Engineer: How does a small helical protein hold on to a surface where lysine, arginine and glutamine side chains and exposed backbone lie beside a few hydrophobic groups? That is the problem this site on an Anaerococcus transcriptional repressor poses for a 66-residue minibinder.

The target sequence: METNEIRKIFEKNNQKFTKQREIIFNVLKDSSPKHVTPEELFSKVHEDHKQVGIATIYRTLNIFEELGIVNKQEFTDQAYTYELIDPVNDHHDHIICTNCGKIMEDKCLSNNELANSLKKDYGFDLKYYSLRIYGICSDCQDKKE

The starting binder: MSYNVKLNSYEREKFKKISMEIFMMDETAGEMIDEAEEKGNDELEEFLKDIVIDLNEVYMIIDSVL

In silico complex, binder last:
């Protein structure tokens, strides 16, 4: 999703796409990993944009969620993570360790296989989907505690 | 900058309150920056950015010991 697309979304909803919101969007777009807490995003933004405050980060993420630009996901203890929605190529696959709370992105679940099956079996034109997969990560499987 | 400060429960509660007040100041300043940008008031915009920079510094110092 590019800045021009976001600007159109804001315009359609009578919202102002301010310089601060553009900065936050660009940092979020370039983030690795793709899902971040507001505090992690603040730290990343602060590296090059010391004038963007923590409250602006929270308010902007809320607006992005309302406008369908990001997904908001509850982590383990009411902490939230945010990730850009990519309706074209990326689907929202999350693998969550129930022991340590680690979140991993997974591409091993093929969108093509699911899309083809839904089209073949139901005539369904898949646009996007989101998976949450719970289990135990390799690090936690190796521990004895 | 790194601080080796230990806070008792009363002191920790007080600093959480201070941090919340800074968060609220930052919210107001951020709204004013956006308004100044819209109106083309460059002097006010730069002044407010300087204020936010200082608020962020204090916020991060307090956060480092909470």
């Amino acid at each position: 999703m590019e800045t021009n697309e976001i600007r159109k979304i804001f315009e359609k909803n009578n919202q102002k796409f301010t310089k601060q919101r553009e900065i936050i969007f660009n940092v979020l777009k370039d983030s690795s990993p793709k899902h971040v807490t507001p505090e992690e995003l603040f730290s990343k933004v602060h590296e090059d944009h010391k004038q963007v405050g923590i409250a602006t980060i929270y308010r902007t993420l809320n607006i992005f969620e309302e406008l369908g630009i990001v997904n908001k996901q509850e982590f383990t203890d009411q902490a939230y993570t945010y990730e850009l929605i990519d309706p074209v190529n990326d689907h929202h696959d999350h693998i969550i360790c129930t022991n340590c709370g680690k979140i991993m992105e997974d591409k091993c679940l093929s969108n093509n296989e699911l899309a083809n099956s839904l089209k073949k079996d139901y005539g369904f034109d898949l646009k996007y989907y989101s998976l949450r997969i719970y289990g135990i990560c390799s690090d936690c499987q190796d521990k004895k505690e | 900058m790194s601080y080796n400060v230990k806070l008792n429960s009363y002191e920790r509660e007080k600093f959480k309150k201070i941090s919340m007040e800074i968060f609220m100041m930052d919210e107001t300043a951020g709204e004013m920056i956006d308004e100044a940008e819209e109106k083309g008031n460059d002097e006010l915009e730069e002044f407010l950015k300087d204020i936010v920079i200082d608020l962020n510094e204090v916020y991060m110092i307090i956060d480092s010991v909470l």

Analyst: The binder meets it with two helices. The first runs past target residues K16 to Q20 and the helix bearing I54, A55 and Y58, while the second lies against F42, H46 and the loop around Q51. All structures and binding effects here are computed, and none has been tested by experiment.

Engineer: Take the starting binder as the parent sequence, to be replaced whenever a variant improves on it. What do E37Q and I53V do together? Binder E37 rests against target K19 and hydrogen bonds to its backbone, and I53 touches target K50 and Q51.

Analyst: The modelled interaction gets weaker. V53 keeps both neighbours, but Q37 loses K19 and only grazes target T18. The missing hydrogen bond is a plausible cause, though the effects of the two substitutions cannot be separated.

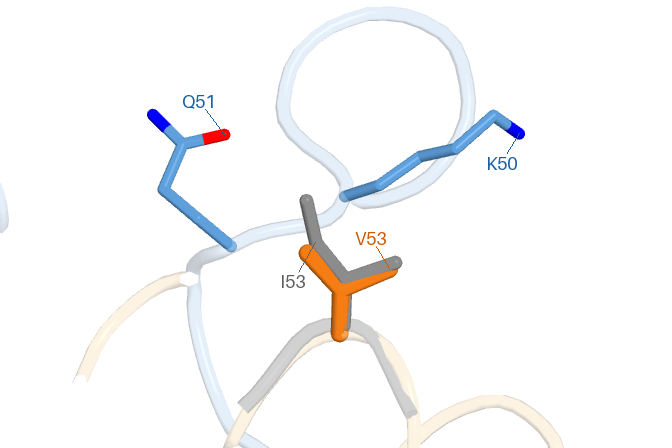
I53V beside target K50 and Q51, with the old side chain in gray, the new one in orange and target residues in blue. These views use one predicted model apiece and draw its polar contacts as dashes; a bond that most other predictions lack is treated as absent in the text.

Engineer: On the second helix, binder K49 leans on target Q51. What about K49R?

Analyst: This variant has a weaker predicted interaction. Arginine still touches Q51, so the contacts do not explain the difference. Its bulkier cationic group may be awkward near a target loop that already carries a lysine.

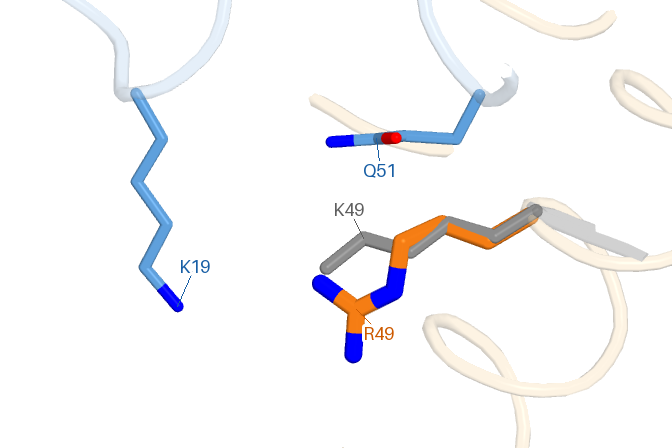
K49R with target K19 and Q51.

Engineer: Binder D34, on the first helix, contacts target T18 and hydrogen bonds to Q20. How does D34Y fare?

Analyst: It weakens the modelled interaction. The tyrosine cannot be placed reliably, so its contacts are unknown. A large ring probably suits this polar spot less well than a short hydrogen bond acceptor.

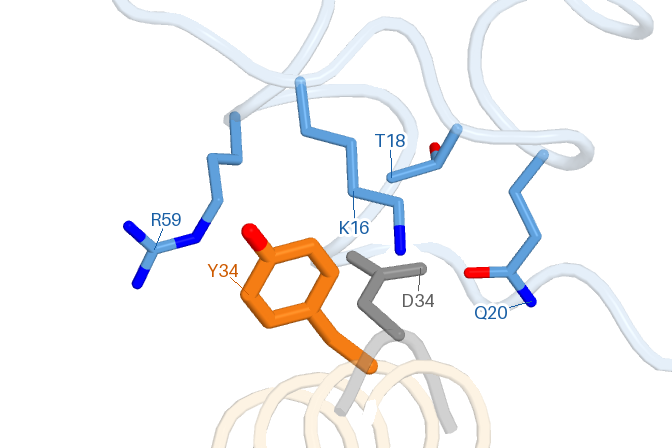
D34Y with target K16, T18, Q20 and R59.

Engineer: The ring of binder F23 lies against target I54, A55 and Y58. What happens with F23L?

Analyst: The modelled interaction gets far weaker, and the leucine's position is uncertain. Leucine is hydrophobic too, which suggests that this patch needs the size or flat face of an aromatic ring.

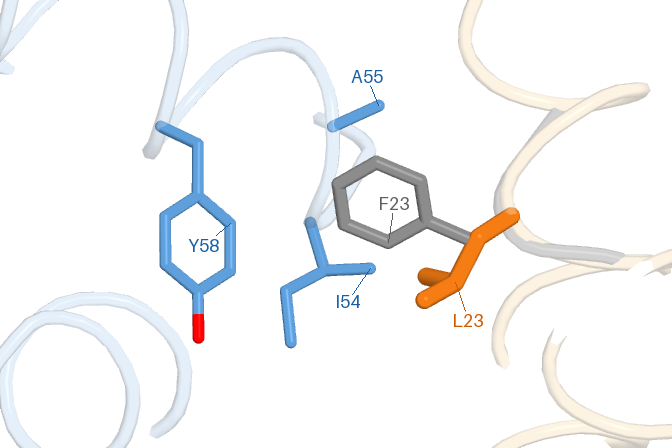
F23L with target I54, A55 and Y58.

Engineer: And K49Q, replacing the binder lysine next to target Q51?

Analyst: The modelled interaction gets stronger, so K49Q enters the parent sequence. Glutamine keeps the Q51 contact. The gain may come from removing a positive charge near a lysine-rich surface while retaining a fairly long polar side chain.

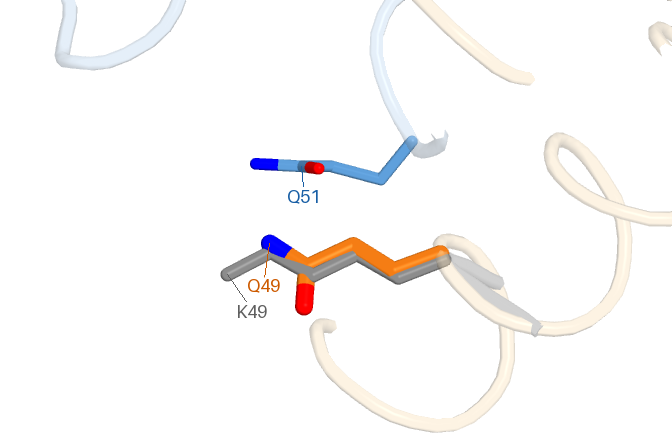
K49Q with target Q51.

Engineer: Binder M60 sits against the rings of target F42 and H46. What does M60L do?

Analyst: Predicted strength is about the same, and the parent sequence keeps methionine. Leucine reaches both rings, so either hydrophobic side chain seems able to cover them.

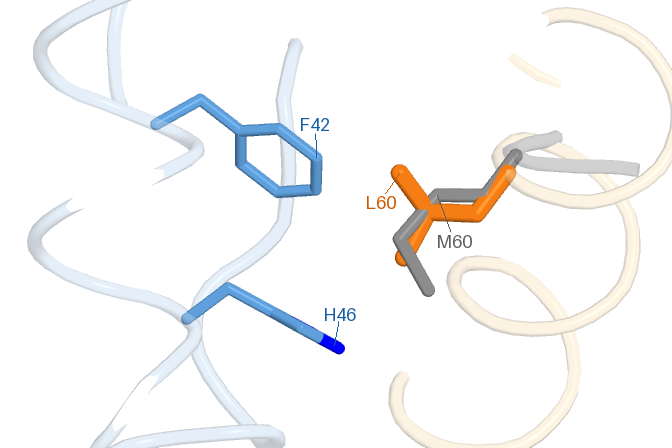
M60L with target F42 and H46.

Engineer: Binder G30 lies within the first helix, its backbone hydrogen bonded to target Q20. What follows from G30F?

Analyst: A much weaker modelled interaction, with no dependable placement for the phenylalanine. Glycine probably lets the helix approach the target so closely that there is no room for a ring.

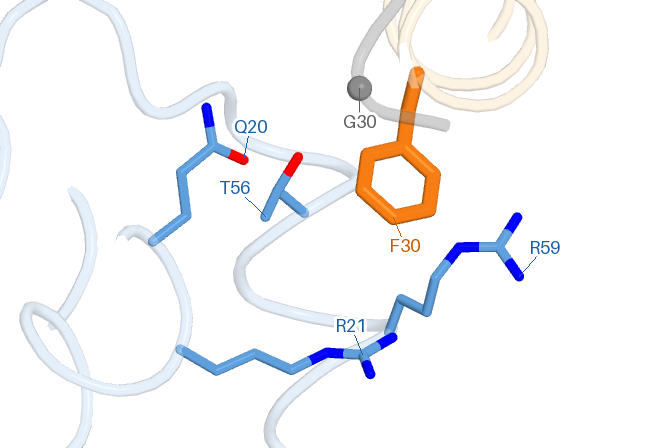
G30F with target Q20, R21, T56 and R59.

Engineer: In the current parent sequence, binder D34 has a salt bridge to target R59 as well as its contacts with T18 and Q20. What about D34P?

Analyst: The predicted interaction weakens sharply. Proline still touches T18 but loses the hydrogen bond and the salt bridge. Binder E31 picks up a bridge to R59, yet E37 loses target T18 and its bond to the K19 backbone, and binder E45 loses its bridge to K19. Proline lacks the amide hydrogen that a helix uses, so distortion could explain why the losses spread.

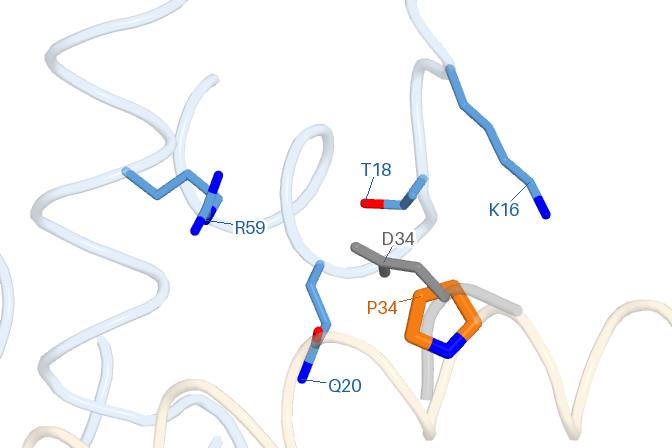
D34P with target K16, T18, Q20 and R59.

Engineer: Binder E31 only brushes target R59 in the parent sequence. How does E31M compare?

Analyst: It strengthens the modelled interaction and is carried forward with K49Q. Methionine settles against R59. Arginine has a hydrocarbon stem and a flat guanidinium face, and a flexible nonpolar chain can plausibly make more of these than the glutamate does.

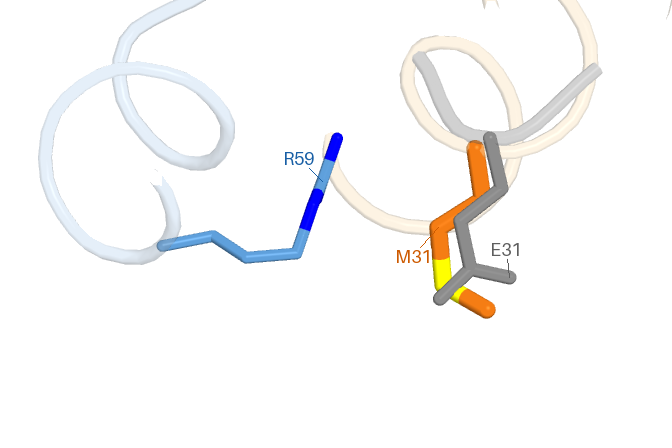
E31M with target R59.

Engineer: Binder Q49 contacts target Q51. What if Q49N shortens it by one methylene?

Analyst: The interaction is predicted to get weaker. Asparagine still meets Q51, but on the first helix, binder E27 loses target A55, and G30 and I33 lose their contacts with target Q20. The shorter side chain may shift how the whole binder sits.

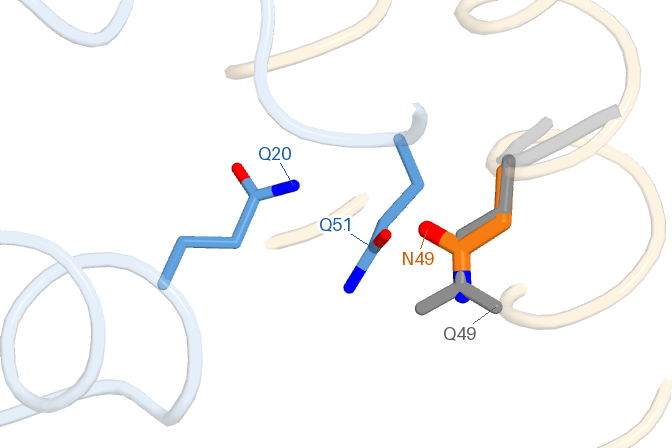
Q49N with target Q20 and Q51.

Engineer: With binder M31 lying along target R59, what does M31D give?

Analyst: The modelled interaction becomes far weaker. Aspartate does form a salt bridge with R59, but binder G30 and I33 lose target Q20, and D34 loses a hydrogen bond to target T18. Both acids fare worse here than methionine, which suggests that nonpolar contact is worth more at this position than charge pairing.

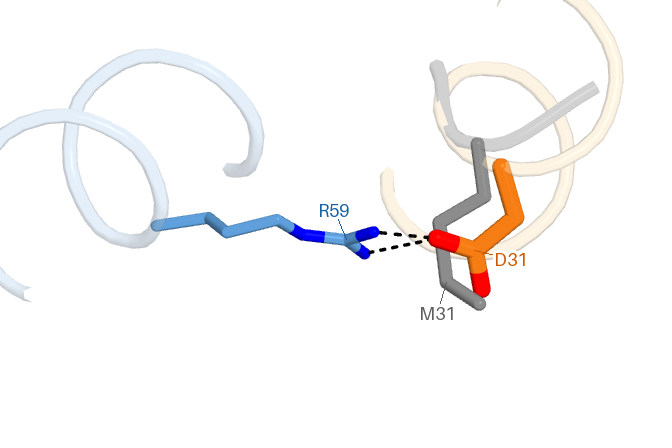
M31D with target R59.

Engineer: Binder I33 touches target Q20, and binder E45 forms a salt bridge with target K19. How does a variant with I33R and E45D do?

Analyst: Together they weaken the modelled interaction. R33 stays against Q20 and hydrogen bonds to it and to the target's Q51 backbone, while D45 has no lasting contact. Binder G30 also loses its bond to Q20, and D34 loses target T18. The new bonds apparently fail to repay these losses, though neither substitution can be blamed alone.

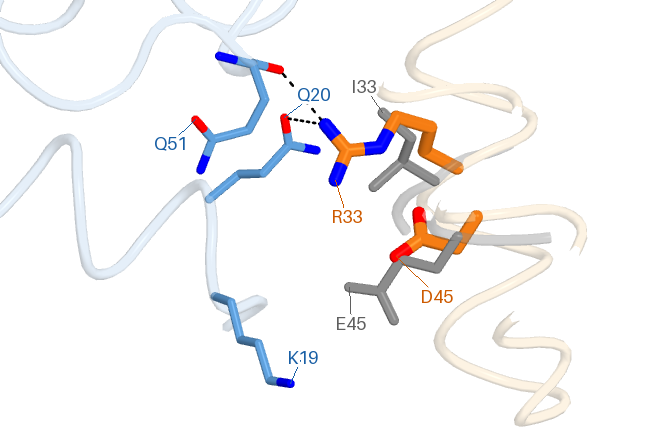
I33R and E45D with target K19, Q20 and Q51.

Engineer: Binder D26 nestles against target G53 and A55 and hydrogen bonds to the backbone of I54 and A55. What is the effect of D26S?

Analyst: The modelled interaction is essentially unchanged, and D26 stays. Serine makes only glancing contact with those three residues. Aspartate is well suited to the free backbone amides at the start of a helix, so the contacts do not explain why losing it costs so little.

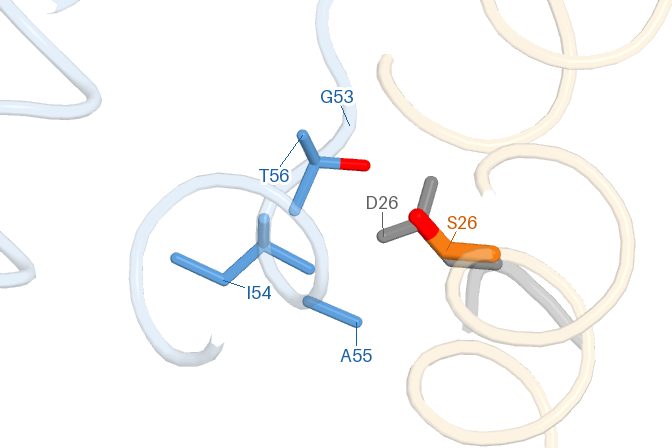
D26S with target G53, I54, A55 and T56.

Engineer: Consider E27N with N56T. Binder E27 contacts target A55, while N56 touches target F42 and hydrogen bonds to the backbone of K50 and V52.

Analyst: The predicted interaction gets stronger, and both substitutions join the parent sequence. N27 keeps A55 and hydrogen bonds to target R59 through both its side chain and its backbone. T56 keeps F42 but gives up the bonds to the loop. The new hold on R59 may outweigh that loss, but no variant isolates either substitution.

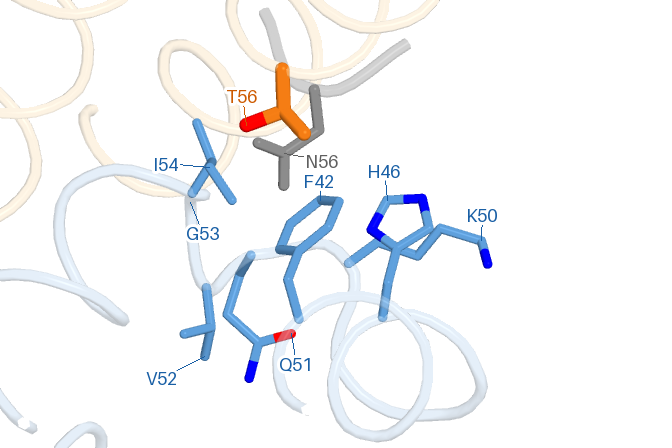
N56T with target F42, H46 and the stretch from K50 to I54.

Engineer: F23Y adds a hydroxyl to the binder ring that covers target I54, A55 and Y58. What does that do?

Analyst: The modelled interaction holds about level, so the parent sequence retains F23. Tyrosine covers the same residues. Set beside the leucine variant, this supports the idea that the aromatic ring is what matters.

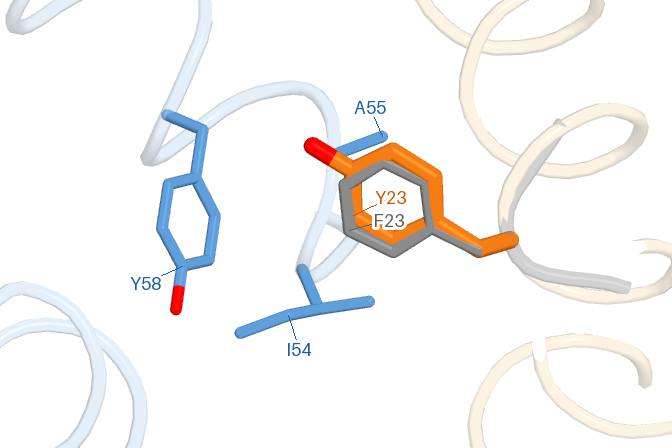
F23Y with target I54, A55 and Y58.

Engineer: Binder E37 now lies against target T18 and K19, with its hydrogen bond to the K19 backbone. What about E37Y?

Analyst: That variant is far weaker in its modelled interaction. Tyrosine finds no stable partner, and the salt bridge from binder E45 to target K19 disappears too. The earlier Q37 variant also lacks the backbone bond, so the carboxylate probably helps anchor this end of the interface.

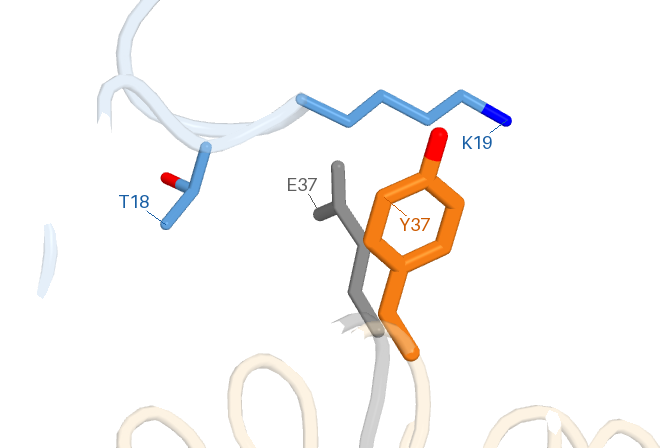
E37Y with target T18 and K19.

Engineer: Which design comes out best overall?

Analyst: The one carrying E27N, E31M, K49Q and N56T. Its modelled interaction is far stronger than that of the starting binder, and its interface is predicted with confidence.

Its sequence: MSYNVKLNSYEREKFKKISMEIFMMDNTAGMMIDEAEEKGNDELEEFLQDIVIDLTEVYMIIDSVL

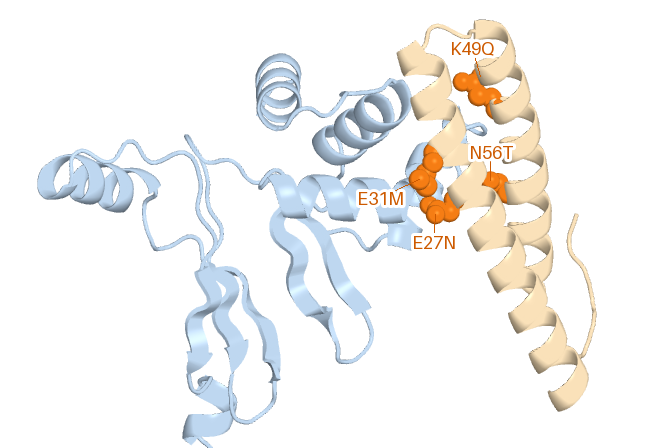
The final complex, with the target in pale blue, the binder in pale orange and the side chains that differ from the start as orange spheres.

Engineer: So what does this target want from a binder?

Analyst: On the binder's first helix, the predictions favor an aromatic ring at 23 over target I54, A55 and Y58, glycine at 30 beside target Q20, and the carboxylates of D34 and E37 along target T18 to Q20. Around target R59, they favor methionine at 31 alongside the D34 salt bridge. Asparagine at 27 adds hydrogen bonds there, though its support comes only in combination with threonine at 56.

On the second helix, they favor neutral glutamine at 49 against target Q51, over lysine, arginine or the shorter asparagine. Position 60 accepts methionine or leucine against target F42 and H46, and back on the first helix, 26 tolerates serine.

They argue against leucine at 23, a bulky ring at 30, 34 or 37, proline at 34, an acid at 31, and I33R paired with E45D. On this surface, a new salt bridge or hydrogen bond looks like a poor trade when the binder's contacts with target T18 and Q20 are lost along the way.